Designing a nanobody against a bacterial antibiotic biosynthesis monooxygenase

The starting design is a 126-residue nanobody that sits across a helix and the neighbouring strands of its target, a bacterial antibiotic biosynthesis monooxygenase. Every structure and outcome here is computed, with nothing measured in a laboratory.

Target sequence: MVIVVFGTKMRADADLEDYARHSQRMRELVQQIPGFISIKGFVGEDGEEISIARFDSESAVKAWRSHPEHLLTQRRAREIFYASYWVQVCHTVRDYEWGLDTGRVNRFAASRDSG

Starting design: QVQLVESGGGLVQAGDSLRLSCAASGRTSILFAMAWFRQAPGKEREFVAAINLDGGSTYYADSVRGRFTISKDNAKNTVNLRMNSLKSEDTAIYYCAASAAPFERYLPNEKVYLYWGQGTQVTVSS

Here is the predicted structure of the unmutated complex.
């Protein structure tokens, strides 16, 4: 599994309605990428916005990163929306959850490629 | 496409309670937040309450804080607004709205909501 962490700070003069329209389109498109799992957004106390996107493979991330509409939107976002951004692309080494009712449950099938 | 359907509106007396529900259907996995707005006759639409669908954080307009409670039911893709201690000034059409944009600090701003329901009438008589 590959995780993309994307942090942004918006320009003070960014058009929020226009940004919301672009964000909606990107979220619609990414769901069509085979291997997309999920995306979740957060806002820090300093106003930084962080998104965590999960894909089942590097090829899924590459398909999304190279998508023509995504590339155009990223370029425009640098020009008119973002004051700054950073990106980290990570490989999952361990994945589990713990719940009060379920206990620990491992979610990562790392041995899939052993065959 | 996201579709939002409000229910639970009606006529009540001042001091009563009422519960509004908003059911979301379609591509709901893209949604970041859901909110309630309201519009009284001759007035501009105003923010009432919002909820972050991932973390459950809630936000309220000052005029309803302490009286209204927004909550979500993840199993049914439903957001509820429980309205207690209703006043005649709460009379309005209540709209459910949803946003896919991941910017929590702008949740009171109607411009970040691209999906809207048709509205449900709430009338509070004295």

Numbering runs sequentially along each chain, without an antibody scheme, and all mutations are in the binder. Its third binding loop, CDR3, supplies most of the interface: A100, A101, P102, Y106, K111, V112, L114 and Y115 lie along the target helix, while F103, E104 and R105 reach the strands. In CDR1, S29 and I30 meet the helix around target Q31, and F32 rests on target G41 in a strand. In CDR2, D54 touches target K40.

1. Problem: Is the F32E/P102M candidate predicted to retain less affinity than the starting design? Solution: No, it is predicted to hold more, and it becomes the baseline, the best design so far. E32 gives up the phenylalanine's contact with target G41 and forms a salt bridge with target R27. Position 102 moves the other way, leaving R27 to lie against target I39 and G41. Elsewhere, binder D54 gains a salt bridge with target K40, and binder F103 trades target Y19 for G41. The exchange plausibly suits both surfaces, placing an acid beside arginine and a flexible nonpolar chain over the strand, though neither mutation is tested alone.

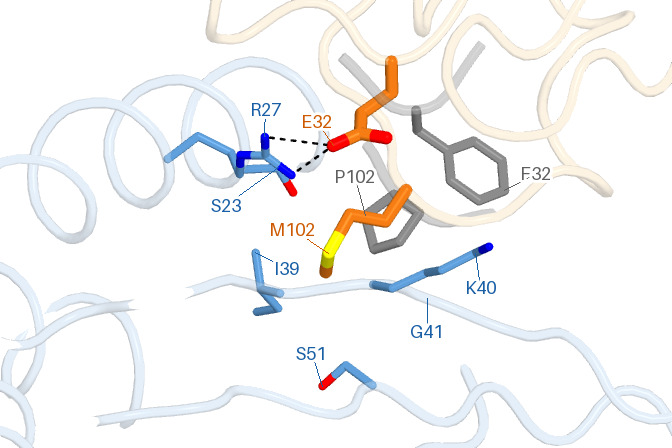
F32E/P102M near target R27, I39 and G41, with old side chains gray, new ones orange and target residues blue. These views use one predicted model apiece and draw its polar contacts as dashes; the discussion ignores those that don't recur across predictions.

2. Problem: Would you expect A100Q/F103I/Y106W to push affinity up or down? Solution: Far down, by prediction, so the baseline stays. In the baseline, A100 touches target Q24, F103 covers target G41, F42, V43, E49 and I50, and Y106 rests on target L16 while hydrogen bonding to E49. The candidate cannot be placed reliably, so its contacts are unknown. Losing the flat ring at 103 or the hydroxyl at 106 could be costly.

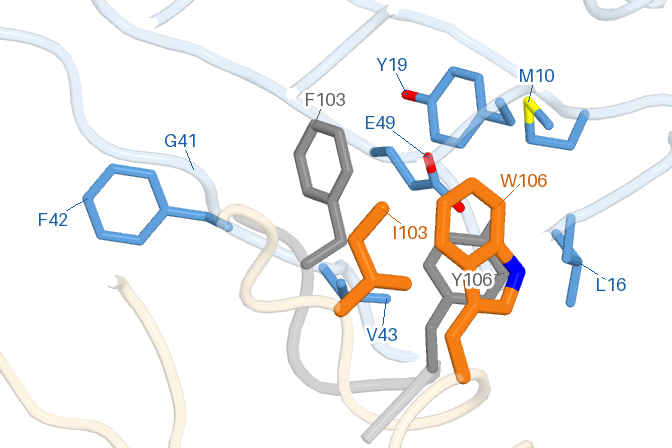
F103I/Y106W laid onto the baseline pose, near target L16, V43 and E49.

3. Problem: Does E32W/F103W/L114V weaken or strengthen the modelled association? Solution: It weakens it greatly and is dropped. No dependable pose emerges. Tryptophan cannot keep the E32 salt bridge to target R27, and it may be too bulky for the strand site of F103. Valine has less reach than L114, which spans target A20, R21 and Q24. Any of these could contribute.

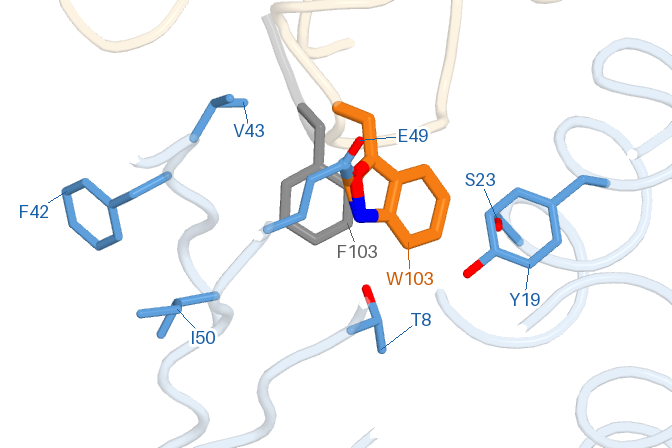
F103W among target Y19, F42, V43 and E49.

4. Problem: In the computational model, does M102Y/Y106A tighten or loosen the complex? Solution: It loosens it severely, and the baseline stands. A rigid ring replaces the methionine lying on target I39 and G41, while alanine removes the ring and hydroxyl that meet target L16 and E49. With the new arrangement uncertain, crowding at one site and a gap at the other are only possible explanations.

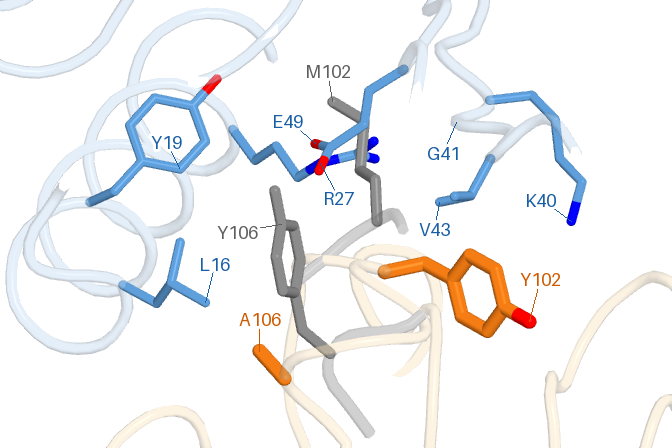
M102Y/Y106A near target L16, K40, G41 and E49.

5. Problem: Does A100H/F103R/K111I retain less predicted affinity than the baseline? Solution: Yes, far less, and it is set aside. The prediction settles on no convincing pose. Arginine brings charge to where F103 lies across the strands, and histidine adds bulk beside target Q24. Isoleucine removes the positive charge of K111 next to target E17, which may also matter.

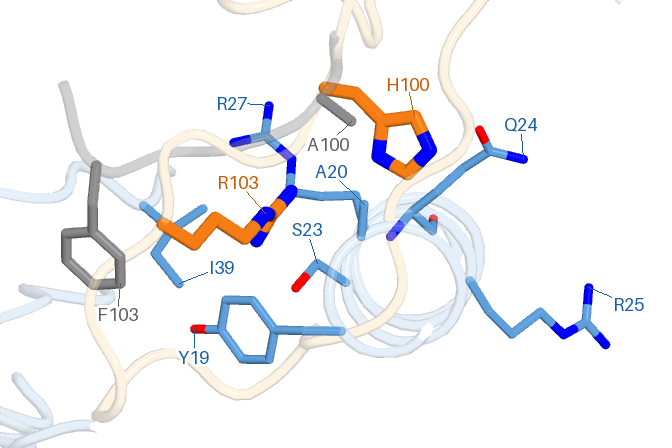
A100H/F103R superimposed on the baseline pose, near target Y19, Q24 and R27.

6. Problem: In your view, does A100W/V112D move computed affinity up or down? Solution: Sharply down, so neither mutation is kept. Binder A100 sits against target Q24, where tryptophan may not fit. Binder V112 only grazes target L16 and A20, but aspartate would put a charge near these nonpolar side chains. Both ideas rest on the old contacts, since the candidate's placement is unreliable.

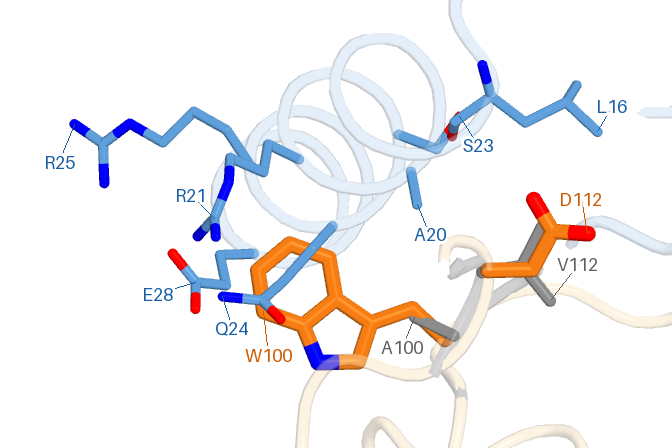
A100W/V112D laid onto the baseline pose, beside target L16, A20 and Q24.

7. Problem: Is N52T/A101V/E110R predicted to weaken or strengthen the association? Solution: It strengthens it greatly in the model, and all three mutations enter the baseline. Where A101 has no consistent contact, V101 nestles against target Y19 and A20. A slightly larger nonpolar side chain plausibly fills spare room along the helix. Positions 52 and 110 make no lasting contact before or after, so valine is the visible explanation, although indirect help from the other two cannot be excluded.

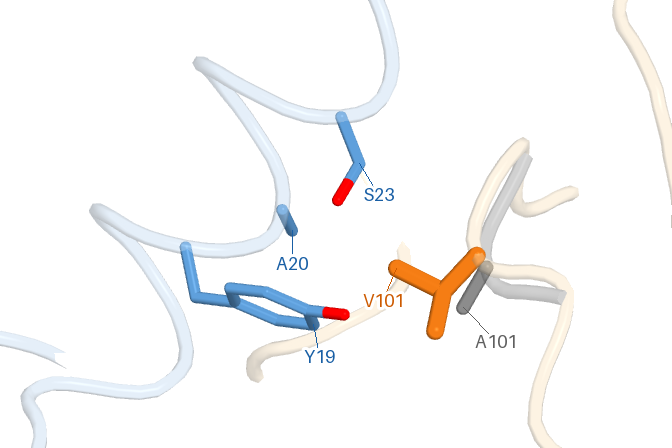
A101V beside target Y19, A20 and S23.

8. Problem: Does I30V/R105I tighten or loosen the modelled complex? Solution: Neither; it is about the same, and the baseline is retained. V30 keeps the contact with target E28 but loses those with Q24 and R27. I105 still touches target V43, but lacks the arginine's salt bridge to target E49 and hydrogen bond to the target G47 backbone. The contacts do not explain why this costs so little. One possibility is that such polar bonds barely repay the cost of displacing water.

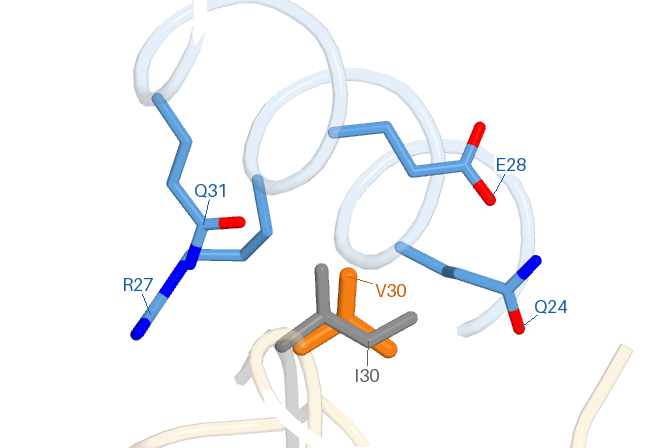
I30V near target Q24, R27, E28 and Q31.

9. Problem: Is F103V/Y115H expected to retain less affinity than the baseline? Solution: Yes, much less in the prediction, and it is discarded. V103 reaches target V43 and E49 but no longer G41, F42 or I50, and binder Y106 stops packing against E49. H115 preserves the tyrosine's hydrogen bond to target Q24 without its packing. Reduced coverage of the strands is a likely cause, though the two mutations are not separated.

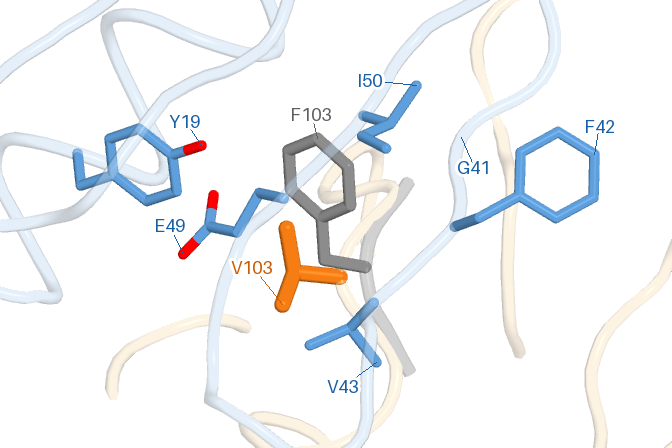
F103V with target G41, F42, V43, E49 and I50.

10. Problem: Which way would you say D54N/F103I/L114N pushes predicted affinity? Solution: A long way down, leaving the baseline in place. The candidate has no trustworthy pose. D54N removes the charge that pairs with target K40, F103I takes the ring off the strands, and L114N puts a polar amide where leucine meets target A20, R21 and Q24. The damage may therefore be spread across the interface.

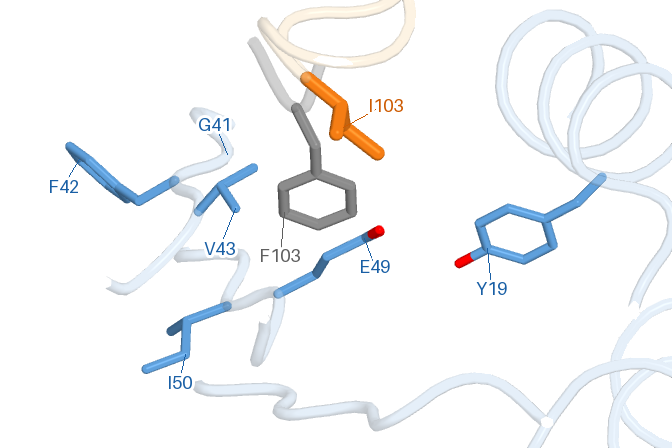
F103I near target G41, V43, E49 and I50.

11. Problem: Does F103Y/Y106L weaken or strengthen the computed association? Solution: It weakens it drastically and goes no further. Y103 adds just a hydroxyl to the ring lying on the target strands, but a snug site might offer it neither room nor a partner. L106 remains nonpolar, as suits target L16, yet cannot hydrogen bond to target E49. The predicted arrangement is too uncertain to distinguish these explanations.

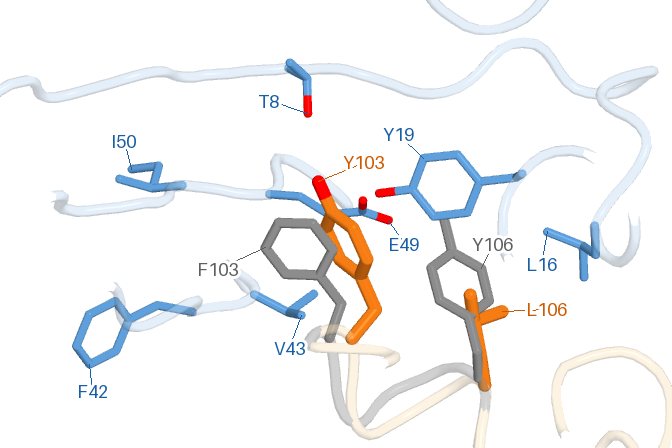
F103Y/Y106L superimposed on the baseline pose, near target L16, F42 and E49.

12. Problem: In the model, does A100R/M102N/Y115F tighten or loosen the complex? Solution: It loosens it greatly, so the baseline holds. Only the old contacts offer clues, as no pose is well supported. Arginine may crowd target Q24, and asparagine is shorter and more polar than the methionine now spanning target I39, G41 and S51. F115 also lacks the hydroxyl of a tyrosine that hydrogen bonds to target Q24.

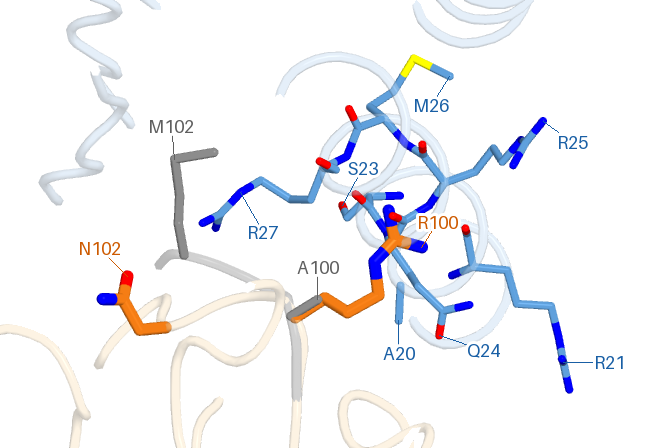
A100R/M102N laid onto the baseline pose, near target S23, Q24 and R27.

13. Problem: Does G55S/E104A/Y115I retain less computed affinity than the baseline? Solution: No, it is predicted to hold more, and all three mutations are carried forward. Position 55 has no stable target contact either way, and A104 brushes target V43 as lightly as E104 does. I115 gives up the hydrogen bond to target Q24 and only skims that residue. These contacts do not account for the gain. Removing a negative charge in the vicinity of target E49 might help, and the bond from Y115 appears dispensable in this combination.

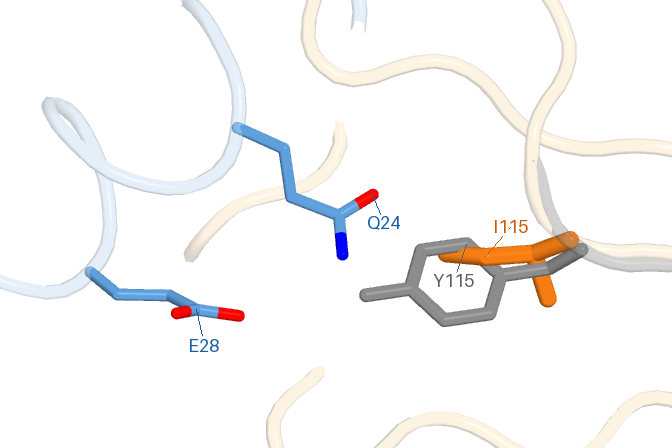
Y115I beside target Q24 and E28.

14. Problem: Do you think S29K/F103P/V112I sends modelled affinity up or down? Solution: Steeply down, and the baseline is unchanged. K29 loses the hydrogen bonds that serine makes with target Q31. P103 keeps only target V43 and E49 from the phenylalanine's patch, and binder R105 and Y106 both lose packing against E49. I112 makes fuller contact with target L16, while binder K111 loses its own. The losses at Q31 and on the strands probably outweigh any benefit.

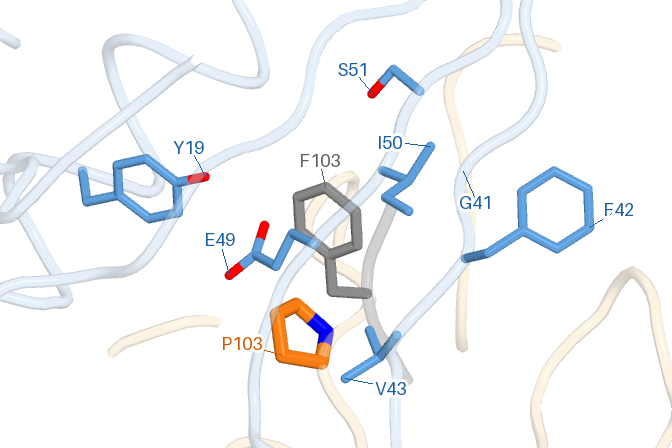
F103P among target G41, F42, V43, E49 and I50.

15. Problem: Does I30S/F103Q/Y106R weaken or strengthen the predicted association? Solution: It weakens it greatly and is not adopted. In the baseline, I30 lies against target Q24, R27 and E28, F103 covers the strands, and Y106 links target L16 and E49. Each replacement is more polar, so lost hydrophobic packing is a reasonable inference, though the candidate cannot be positioned with confidence.

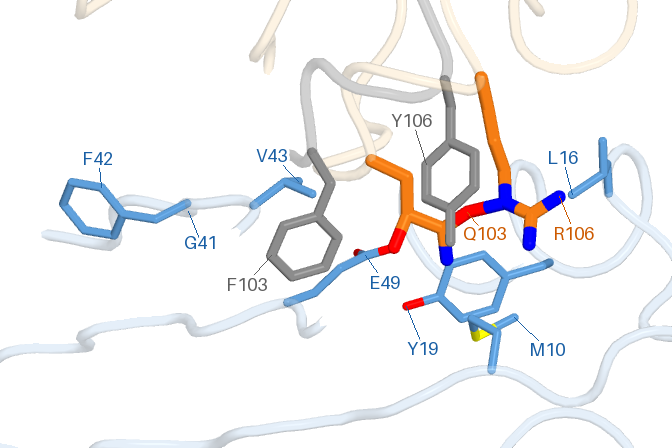
F103Q/Y106R laid onto the baseline pose, near target L16, V43 and E49.

The best design overall is candidate 13, which carries F32E/N52T/G55S/A101V/P102M/E104A/E110R/Y115I. It is predicted to bind far better than the starting design, and its interface is modelled with confidence.

Final design: QVQLVESGGGLVQAGDSLRLSCAASGRTSILEAMAWFRQAPGKEREFVAAITLDSGSTYYADSVRGRFTISKDNAKNTVNLRMNSLKSEDTAIYYCAASAVMFARYLPNRKVYLIWGQGTQVTVSS

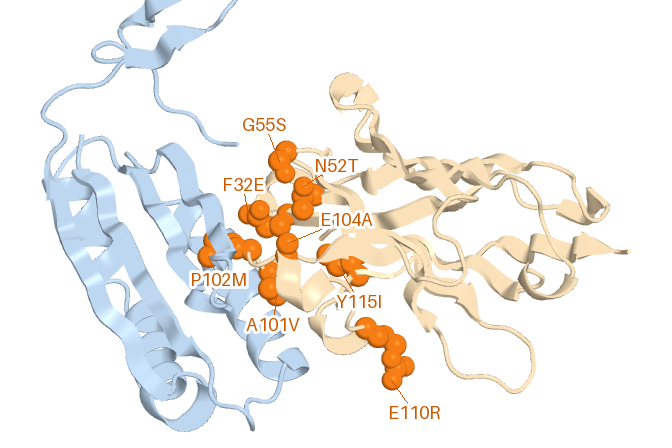
The whole final complex, with the target pale blue, the binder pale orange and side chains that differ from the start as orange spheres.

The predictions favor a binder that covers both the strands and the helix of this target. On the strands, they favor phenylalanine at binder position 103, over target G41, F42, V43, E49 and I50. Every candidate that replaces it fares far worse, even with another aromatic residue, although each also carries other mutations. Beside it, they favor a flexible nonpolar methionine at 102, and a tyrosine at 106 that both touches target L16 and hydrogen bonds to target E49.

Along the helix, the favored binder has a small alanine at 100, valine at 101 against target Y19 and A20, and leucine at 114. Around this packing, binder E32 and D54 offer acids to target R27 and K40, and binder S29 hydrogen bonds to target Q31. Binder positions 30, 104, 105 and 115 appear more tolerant of change.

The predictions argue against bulk at 100, replacing the rings at 103 and 106, shortening 114, and removing the acids that face the target's basic residues. Because the mutations always come in groups, each of these preferences remains an inference.